Researcher: The target is the Shewanella protein annotated as "DNA damage-inducible gene in SOS regulon, dependent on cyclic AMP and H-NS".

Target sequence: MAVITQFVVVRDGVEKMTFTSKKEADAYDKMLDIADSLIPFIDNAECGLDEATTEKLAFYFATHKDDLSSLLKGTSPNVATAPVKKAARKAAEND

Starting nanobody (VHH) sequence: QVQLQESGGGLVQPGGSLRLSCAASGSISGIISMGWYRQDPGKGRELVALIPSLGMTIYAGSVKGRFTISRDNAKNTVYLEMSSLKPEDTAVYYCNAVKILEDGSMEHFWGQGTQVTVSS

Predicted structure:
């Protein structure tokens, strides 16, 4: 007999995601807490972003927190790049 | 452990349309986000579109309004509908999945890439 156990992350009565491991569900719930904490942090940059854009950025940073941490430390992010020569970046800082 | 199978790339004329597909298989429990990146020769991968488990889609500014990401949860498949294609959209497109691990770290999985070429 097989029994399948599922753990559902719920926020404000809304089911967000289901996992087969309690530890995965707890980790996801903590990631959502991180995203919530990032919203006021991003707002403090005063870039004039609307609420929806700020929320998208917060979730993006939280989901990619390992890569973000690596970038902040000056190390290579987890995301692999194709074998390439490093390209000179032509950034238009004002536009 | 997570395997991503991309399809739908090809050669298309400017102004044309393509639909990319990415099917996820294997140990897919814990995947919290899927998306598409692209890579020009000699450059790093750049984000094109993300569809997190929460349904809040994210697009690069250069594709906003022309590309649409969607997900079929029953098939564990993510789609990228590309319209009004331009020569600068020419790149290898990579499917990405982000899996949250029990220690709270994130693991990335990548497909092999599918070539999209936009030229006359």
């Amino acid at each position: 007999m097989a029994v399948i156990t599922q753990f559902v992350v719920v926020r404000d009565g809304v089911e967000k995601m289901t996992f087969t491991s309690k530890k995965e569900a707890d980790a996801y719930d903590k990631m959502l807490d991180i995203a919530d904490s990032l919203i006021p942090f991003i707002d403090n940059a005063e870039c004039g972003l609307d609420e929806a854009t700020t929320e998208k950025l917060a979730f993006y940073f939280a989901t990619h927190k390992d890569d973000l941490s690596s970038l902040l430390k000056g190390t290579s992010p987890n995301v692999a790049t194709a074998p390439v020569k490093k390209a000179a970046r032509k950034a238009a800082e004002n536009d | 452990q997570v395997q991503l199978q991309e399809s739908g790339g090809g050669l298309v004329q400017p102004g044309g349309s393509l639909r990319l597909s990415c099917a996820a298989s294997g140990s897919i429990s814990g995947i919290i986000s899927m998306g598409w990146y692209r890579q020009d020769p000699g450059k790093g991968r750049e984000l094109v579109a993300l569809i997190p488990s929460l349904g809040m889609t994210i697009y690069a500014g250069s594709v906003k309004g022309r590309f649409t990401i969607s997900r079929d949860n029953a098939k564990n498949t993510v789609y990228l509908e590309m319209s009004s294609l331009k020569p600068e959209d020419t790149a290898v497109y990579y499917c990405n999945a982000v899996k949250i691990l029990e220690d709270g770290s994130m693991e990335h999985f990548w497909g092999q890439g599918t070539q999209v070429t936009v030229s006359s």

Modeller: Every structure and every effect on binding here comes from a computational prediction of the interface, not from measurement.

Researcher: Numbering sequentially along each chain, the first design makes the mutation I31T in the binder's CDR1. What happens?

Modeller: The starting nanobody has no reliable placement on the target, so Ile31 has no contacts to assign. Predicted binding is reduced. The placement stays uncertain with the smaller, more polar threonine, leaving no structural explanation. The starting sequence remains the working design.

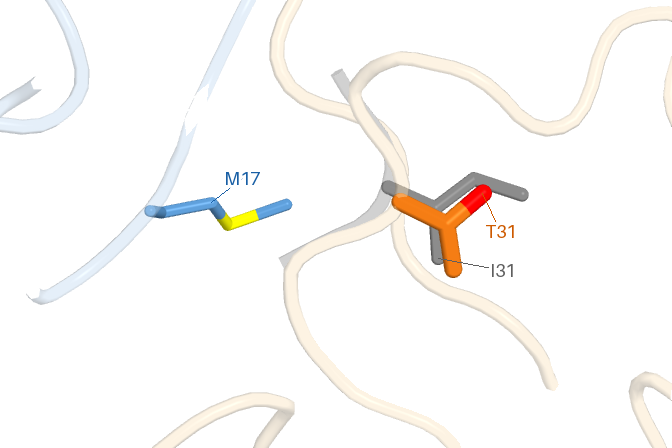
The binder's I31T mutation, with the old side chain in gray, the new one in orange and target Met17 in blue. Only one of the repeated predictions is pictured each time, with dashes for its possible hydrogen bonds; the text goes by what most predictions agree on, which may be fewer bonds.

Researcher: What about G30K, next door in CDR1?

Modeller: Gly30 likewise has no dependable contacts, and the mutation reduces predicted binding. Lysine adds length and positive charge, but the complex is still too uncertain to show whether either matters. Gly30 stays.

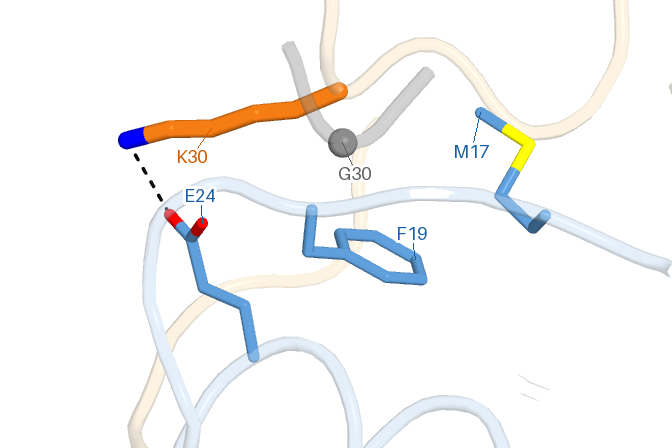
G30K with target Met17, Phe19 and Glu24.

Researcher: How does M106Q, in the binder's CDR3, fare?

Modeller: Met106 has no identifiable partners either. With glutamine, predicted binding is improved, and the nanobody takes up a defined position. Gln106 hydrogen bonds to the backbone of target Ala62, Thr63, Lys65 and Asp66 and lies against Lys65 and Asp66, while its own backbone bonds to Asp66. Unlike methionine, its amide readily donates and accepts hydrogen bonds, which probably anchors the loop on this exposed stretch of backbone. M106Q enters the working design.

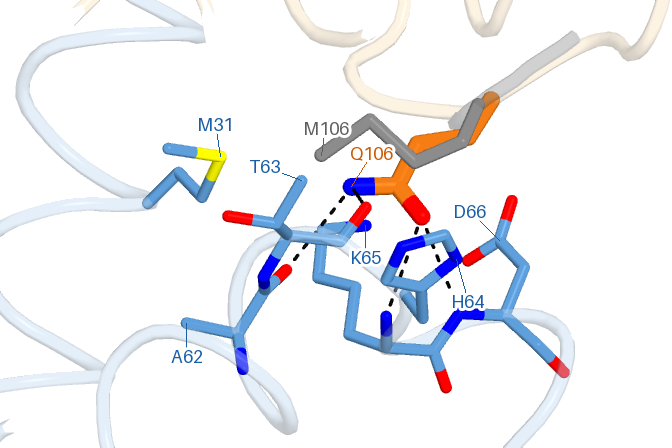
M106Q with target Met31 and the stretch from Ala62 to Asp66.

Researcher: And M56W in the binder's CDR2?

Modeller: Met56 makes no consistent contact at this stage. Predicted binding is essentially unchanged by the swap. Tryptophan does rest against target Glu55, Lys56 and Phe59, but covering that extra surface apparently brings little net benefit. The working design keeps methionine.

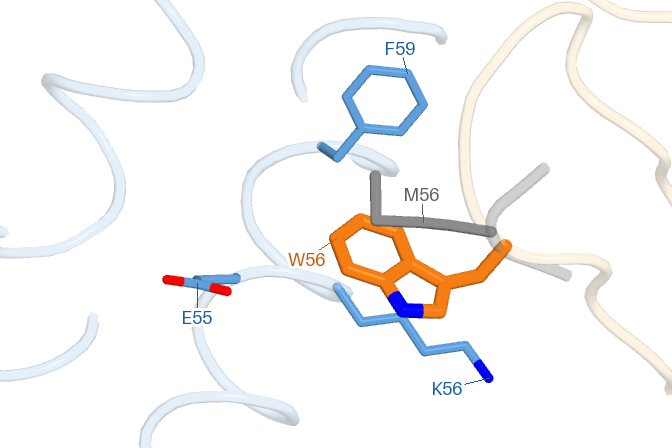
M56W with target Glu55, Lys56 and Phe59.

Researcher: In the same loop, Leu54 sits against target Lys16 and Phe59. What does L54S do?

Modeller: It leaves predicted binding about the same. Serine still touches Phe59 but loses Lys16, suggesting that leucine's hydrophobic bulk contributes little here. The mutation is not carried forward.

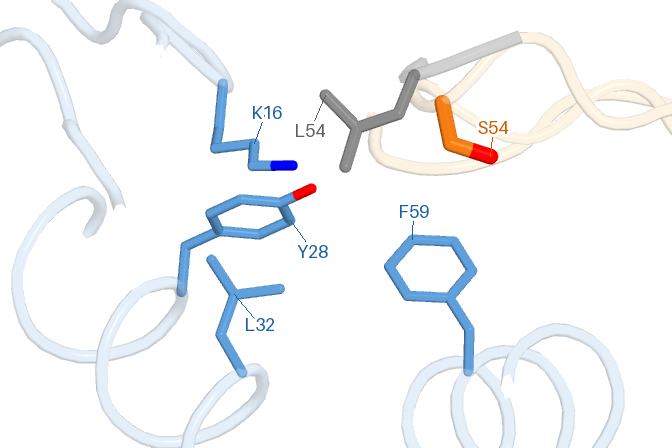
L54S with target Lys16, Tyr28, Leu32 and Phe59.

Researcher: What comes of P52N, also in CDR2?

Modeller: Pro52 has no persistent partner on the target. Predicted binding is improved, and P52N joins M106Q in the working design. Asn52 makes no steady contact itself, but its neighbor Ser53 gains a hydrogen bond to target Tyr28. The benefit may be indirect: removing proline's ring could free the backbone to position that serine better.

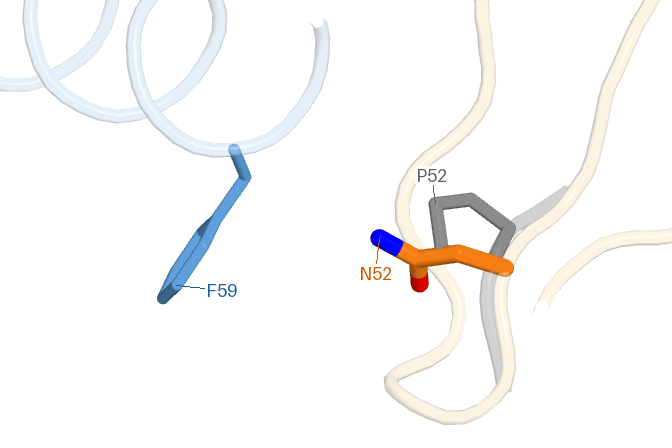
P52N with target Phe59.

Researcher: Ile100 in CDR3 nestles against target Ala27, Tyr28 and Met31. How does I100T compare?

Modeller: Predicted binding is reduced, so isoleucine stays. Threonine keeps only Ala27, and binder Leu50 loses contact with target His64. A shorter side chain bearing a hydroxyl is probably a poorer match for this largely hydrophobic face of the target helix.

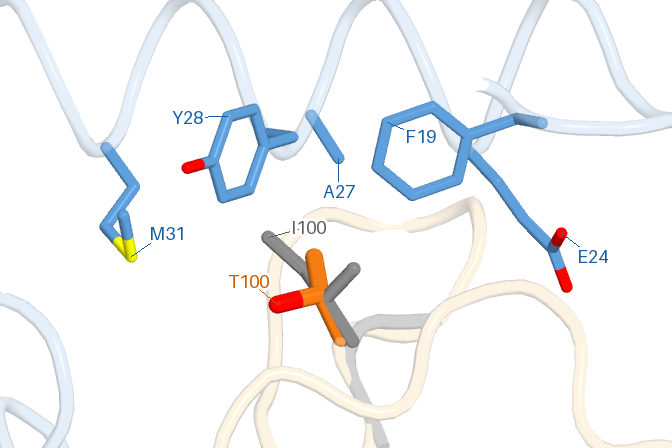
I100T with target Ala27, Tyr28 and Met31.

Researcher: Further along CDR3, Glu102 hydrogen bonds to target Ser21 and leans on Lys23. What about E102Y?

Modeller: That design has reduced predicted binding and is set aside. Tyrosine still meets Lys23, but the bond to Ser21 is gone. Glutamate likely fits better because its carboxylate accepts that bond while placing a negative charge near the lysine.

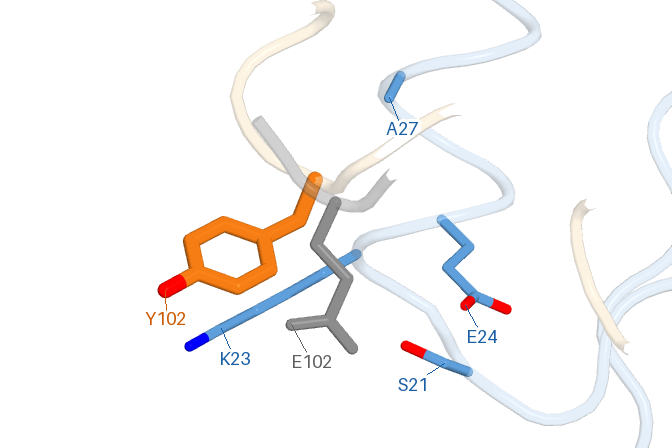
E102Y with target Ser21, Lys23, Glu24 and Ala27.

Researcher: What is the effect of E107D, which shortens another CDR3 glutamate?

Modeller: Glu107 has no stable contact with the target, and predicted binding is effectively unchanged. Aspartate finds no partner either. Elsewhere, binder Asn52 comes against target Phe59 while binder Ile100 loses target Tyr28. Side-chain length seems to matter little at this position, and Glu107 is retained.

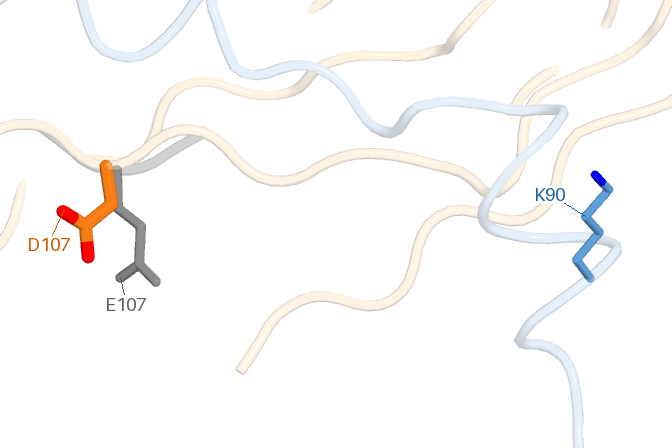
E107D with target Lys90.

Researcher: Its neighbor His108 hydrogen bonds to target Asp67 and rests on Val79. What happens with H108Q?

Modeller: Predicted binding is about the same. Glutamine preserves the bond to Asp67 but gives up Val79, while binder Arg45 picks up contact with target Ala82. The amide can plausibly stand in for histidine as a hydrogen bond donor. The working design keeps His108.

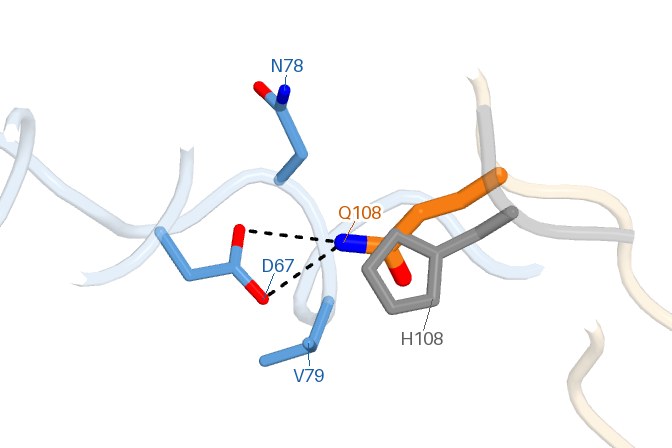
H108Q with target Asp67, Asn78 and Val79.

Researcher: Back at binder Ile100, with its contacts to target Ala27, Tyr28 and Met31, what does I100D give?

Modeller: Predicted binding is greatly reduced, and the nanobody can no longer be placed with confidence. There are no new contacts to interpret, but burying a carboxylate against a hydrophobic patch is generally costly, and target Glu24 might repel it too. Together with threonine, this suggests the position needs a nonpolar side chain. Ile100 stays.

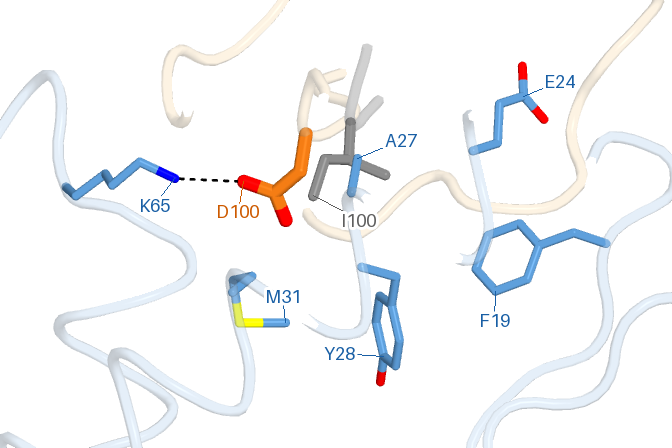
I100D with target Glu24, Ala27, Tyr28 and Met31.

Researcher: Ser33 in CDR1 only grazes target Thr63 and His64. How does S33R turn out?

Modeller: It reduces predicted binding. Arginine hydrogen bonds to the Thr63 backbone and to His64, lies against His64 and forms a salt bridge with target Asp67. Binder Lys99 also pairs with target Glu24. However, the nanobody shifts: its Tyr37 and Leu50 lose target Val79 and His64, respectively, and its Thr57 backbone loses a hydrogen bond to target Lys56. Accommodating arginine may cost more than the new contacts return, so Ser33 remains.

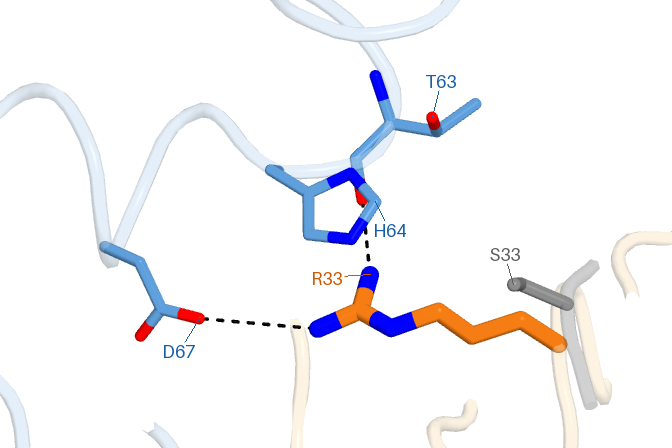
S33R with target Thr63, His64 and Asp67.

Researcher: What if binder Glu107, which lacks a steady partner, becomes aromatic through E107Y?

Modeller: Predicted binding is roughly unchanged, and the mutation is not kept. Tyrosine makes no lasting contact either, so this position appears tolerant. Binder Leu50 and Ile100 lose their respective contacts with target His64 and Tyr28, which suggests those particular contacts are dispensable.

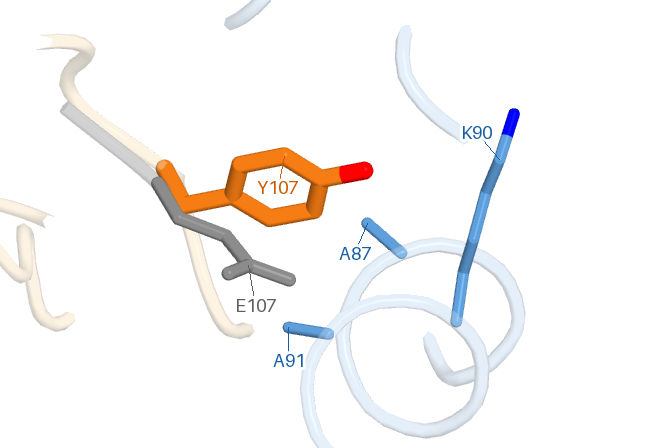
E107Y with target Ala87, Lys90 and Ala91.

Researcher: Leu54 in CDR2 still lies against target Lys16 and Phe59. What does L54R do?

Modeller: Predicted binding is improved. Arginine keeps Phe59 and reaches target Glu15, packing against it and forming a salt bridge. Binder Asn52 and Ser53 gain packing against target Phe59 and Tyr28, respectively. Meanwhile binder Ile32, Leu50 and Ile100 lose their respective contacts with target Met17, His64 and Tyr28. Since serine made little difference here, the gain probably comes from a positive charge with enough reach to meet Glu15. L54R is added to the working design.

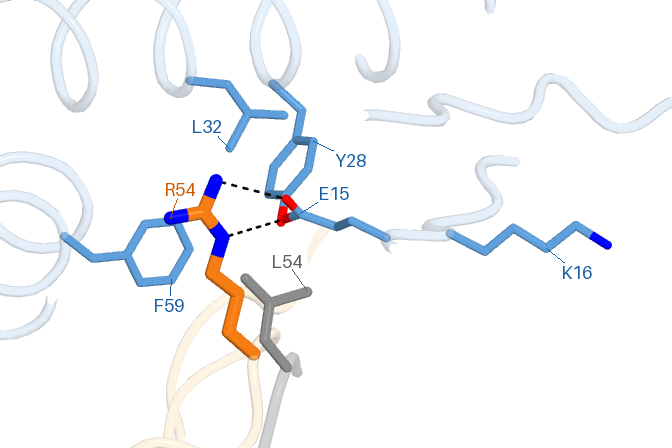
L54R with target Glu15, Lys16, Tyr28 and Phe59.

Researcher: Ser105 in CDR3 lightly brushes target Lys65 and Asp66. What about S105I?

Modeller: Predicted binding is sharply reduced, so serine stays. Isoleucine makes only glancing contact with Asp66. Further away, binder Arg54 loses its packing and salt bridge with target Glu15, while binder Ile32 regains target Met17. The local contacts do not explain so large a drop. A branched, hydrophobic residue might disturb the loop beside Gln106, but that is conjecture.

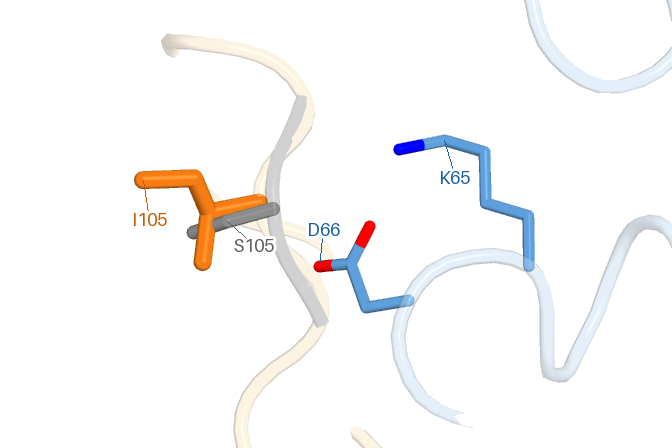
S105I with target Lys65 and Asp66.

Researcher: Binder Ser33 now just skims target His64. How does S33F fare?

Modeller: With phenylalanine, predicted binding is greatly reduced, and no reliable complex emerges. Both arginine and phenylalanine do worse than serine despite their different chemistry, so limited room is a reasonable inference. The working design keeps Ser33.

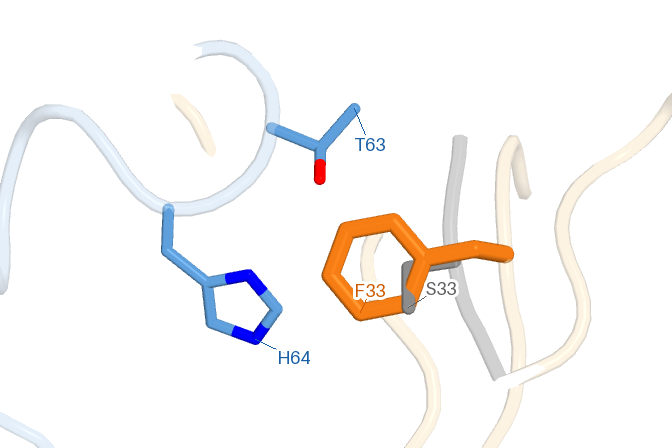
S33F with target Thr63 and His64.

Researcher: Beside it in CDR1, Ile32 contacts target Tyr28 and Thr63. What follows from I32F?

Modeller: The mutation strongly reduces predicted binding and is dropped. The ring spreads across target Tyr28, Met31, Leu32, Phe59, Ala62 and Thr63, but the nanobody moves. Binder Ser29 gives up its hydrogen bonds and packing with target Thr20, instead bonding to the Thr18 backbone and touching Phe19. Binder Ser33 comes against target Phe59. The larger side chain probably fills this hydrophobic patch at the expense of the surrounding fit.

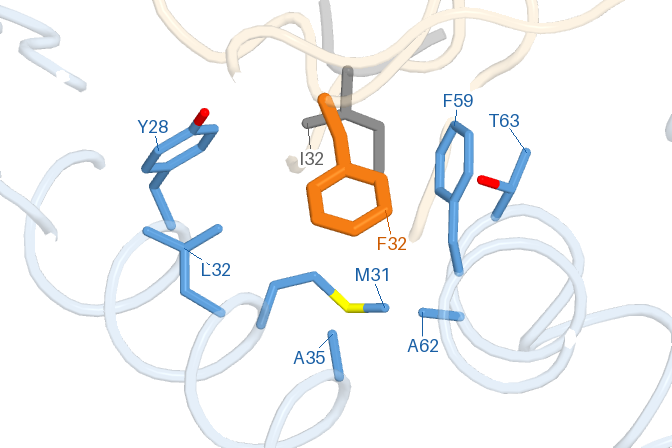
I32F with target Tyr28, Met31, Leu32, Phe59, Ala62 and Thr63.

Researcher: Which design is best overall?

Modeller: The one carrying P52N, L54R and M106Q. Its predicted binding is greatly improved over the start, although confidence in the modelled interface is only moderate.

Final sequence: QVQLQESGGGLVQPGGSLRLSCAASGSISGIISMGWYRQDPGKGRELVALINSRGMTIYAGSVKGRFTISRDNAKNTVYLEMSSLKPEDTAVYYCNAVKILEDGSQEHFWGQGTQVTVSS

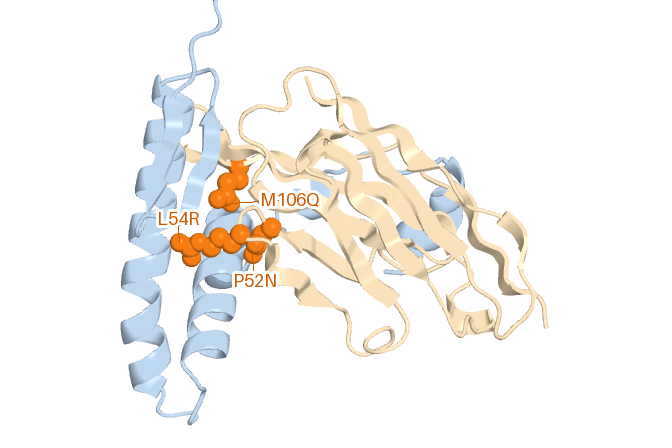
The final complex, with the target in pale blue, the binder in pale orange and the side chains from P52N, L54R and M106Q as orange spheres.

Researcher: So what does this target want from a binder?

Modeller: In CDR3, the predictions favor an amide at position 106 to hydrogen bond with the target backbone at Ala62, Lys65 and Asp66. They also favor hydrophobic Ile100 against target Ala27 and Met31, and acidic Glu102 beside target Ser21 and Lys23. At binder position 108, either histidine or glutamine supplies the hydrogen bond to target Asp67.

In CDR2, they favor a long, positive side chain at 54 for target Glu15, and asparagine over proline at 52, possibly to help Ser53 reach target Tyr28. In CDR1, they favor keeping Ile32 and a small residue at 33, with Ser29 bonded to target Thr20 and Glu24. The modelled interface also pairs binder Lys99 with target Glu24 and sets framework Tyr37 and Trp110 against target Val79, though no mutation tests those residues or Ser29 directly.

The predictions argue against threonine or aspartate at binder position 100, tyrosine at 102, isoleucine at 105 and extra bulk at 32 or 33. The substitutions at 56 and 107 offer no clear gain. Above all, they favor side chains that suit the local chemistry without displacing the nanobody, since a residue can touch more of the target and still reduce predicted binding.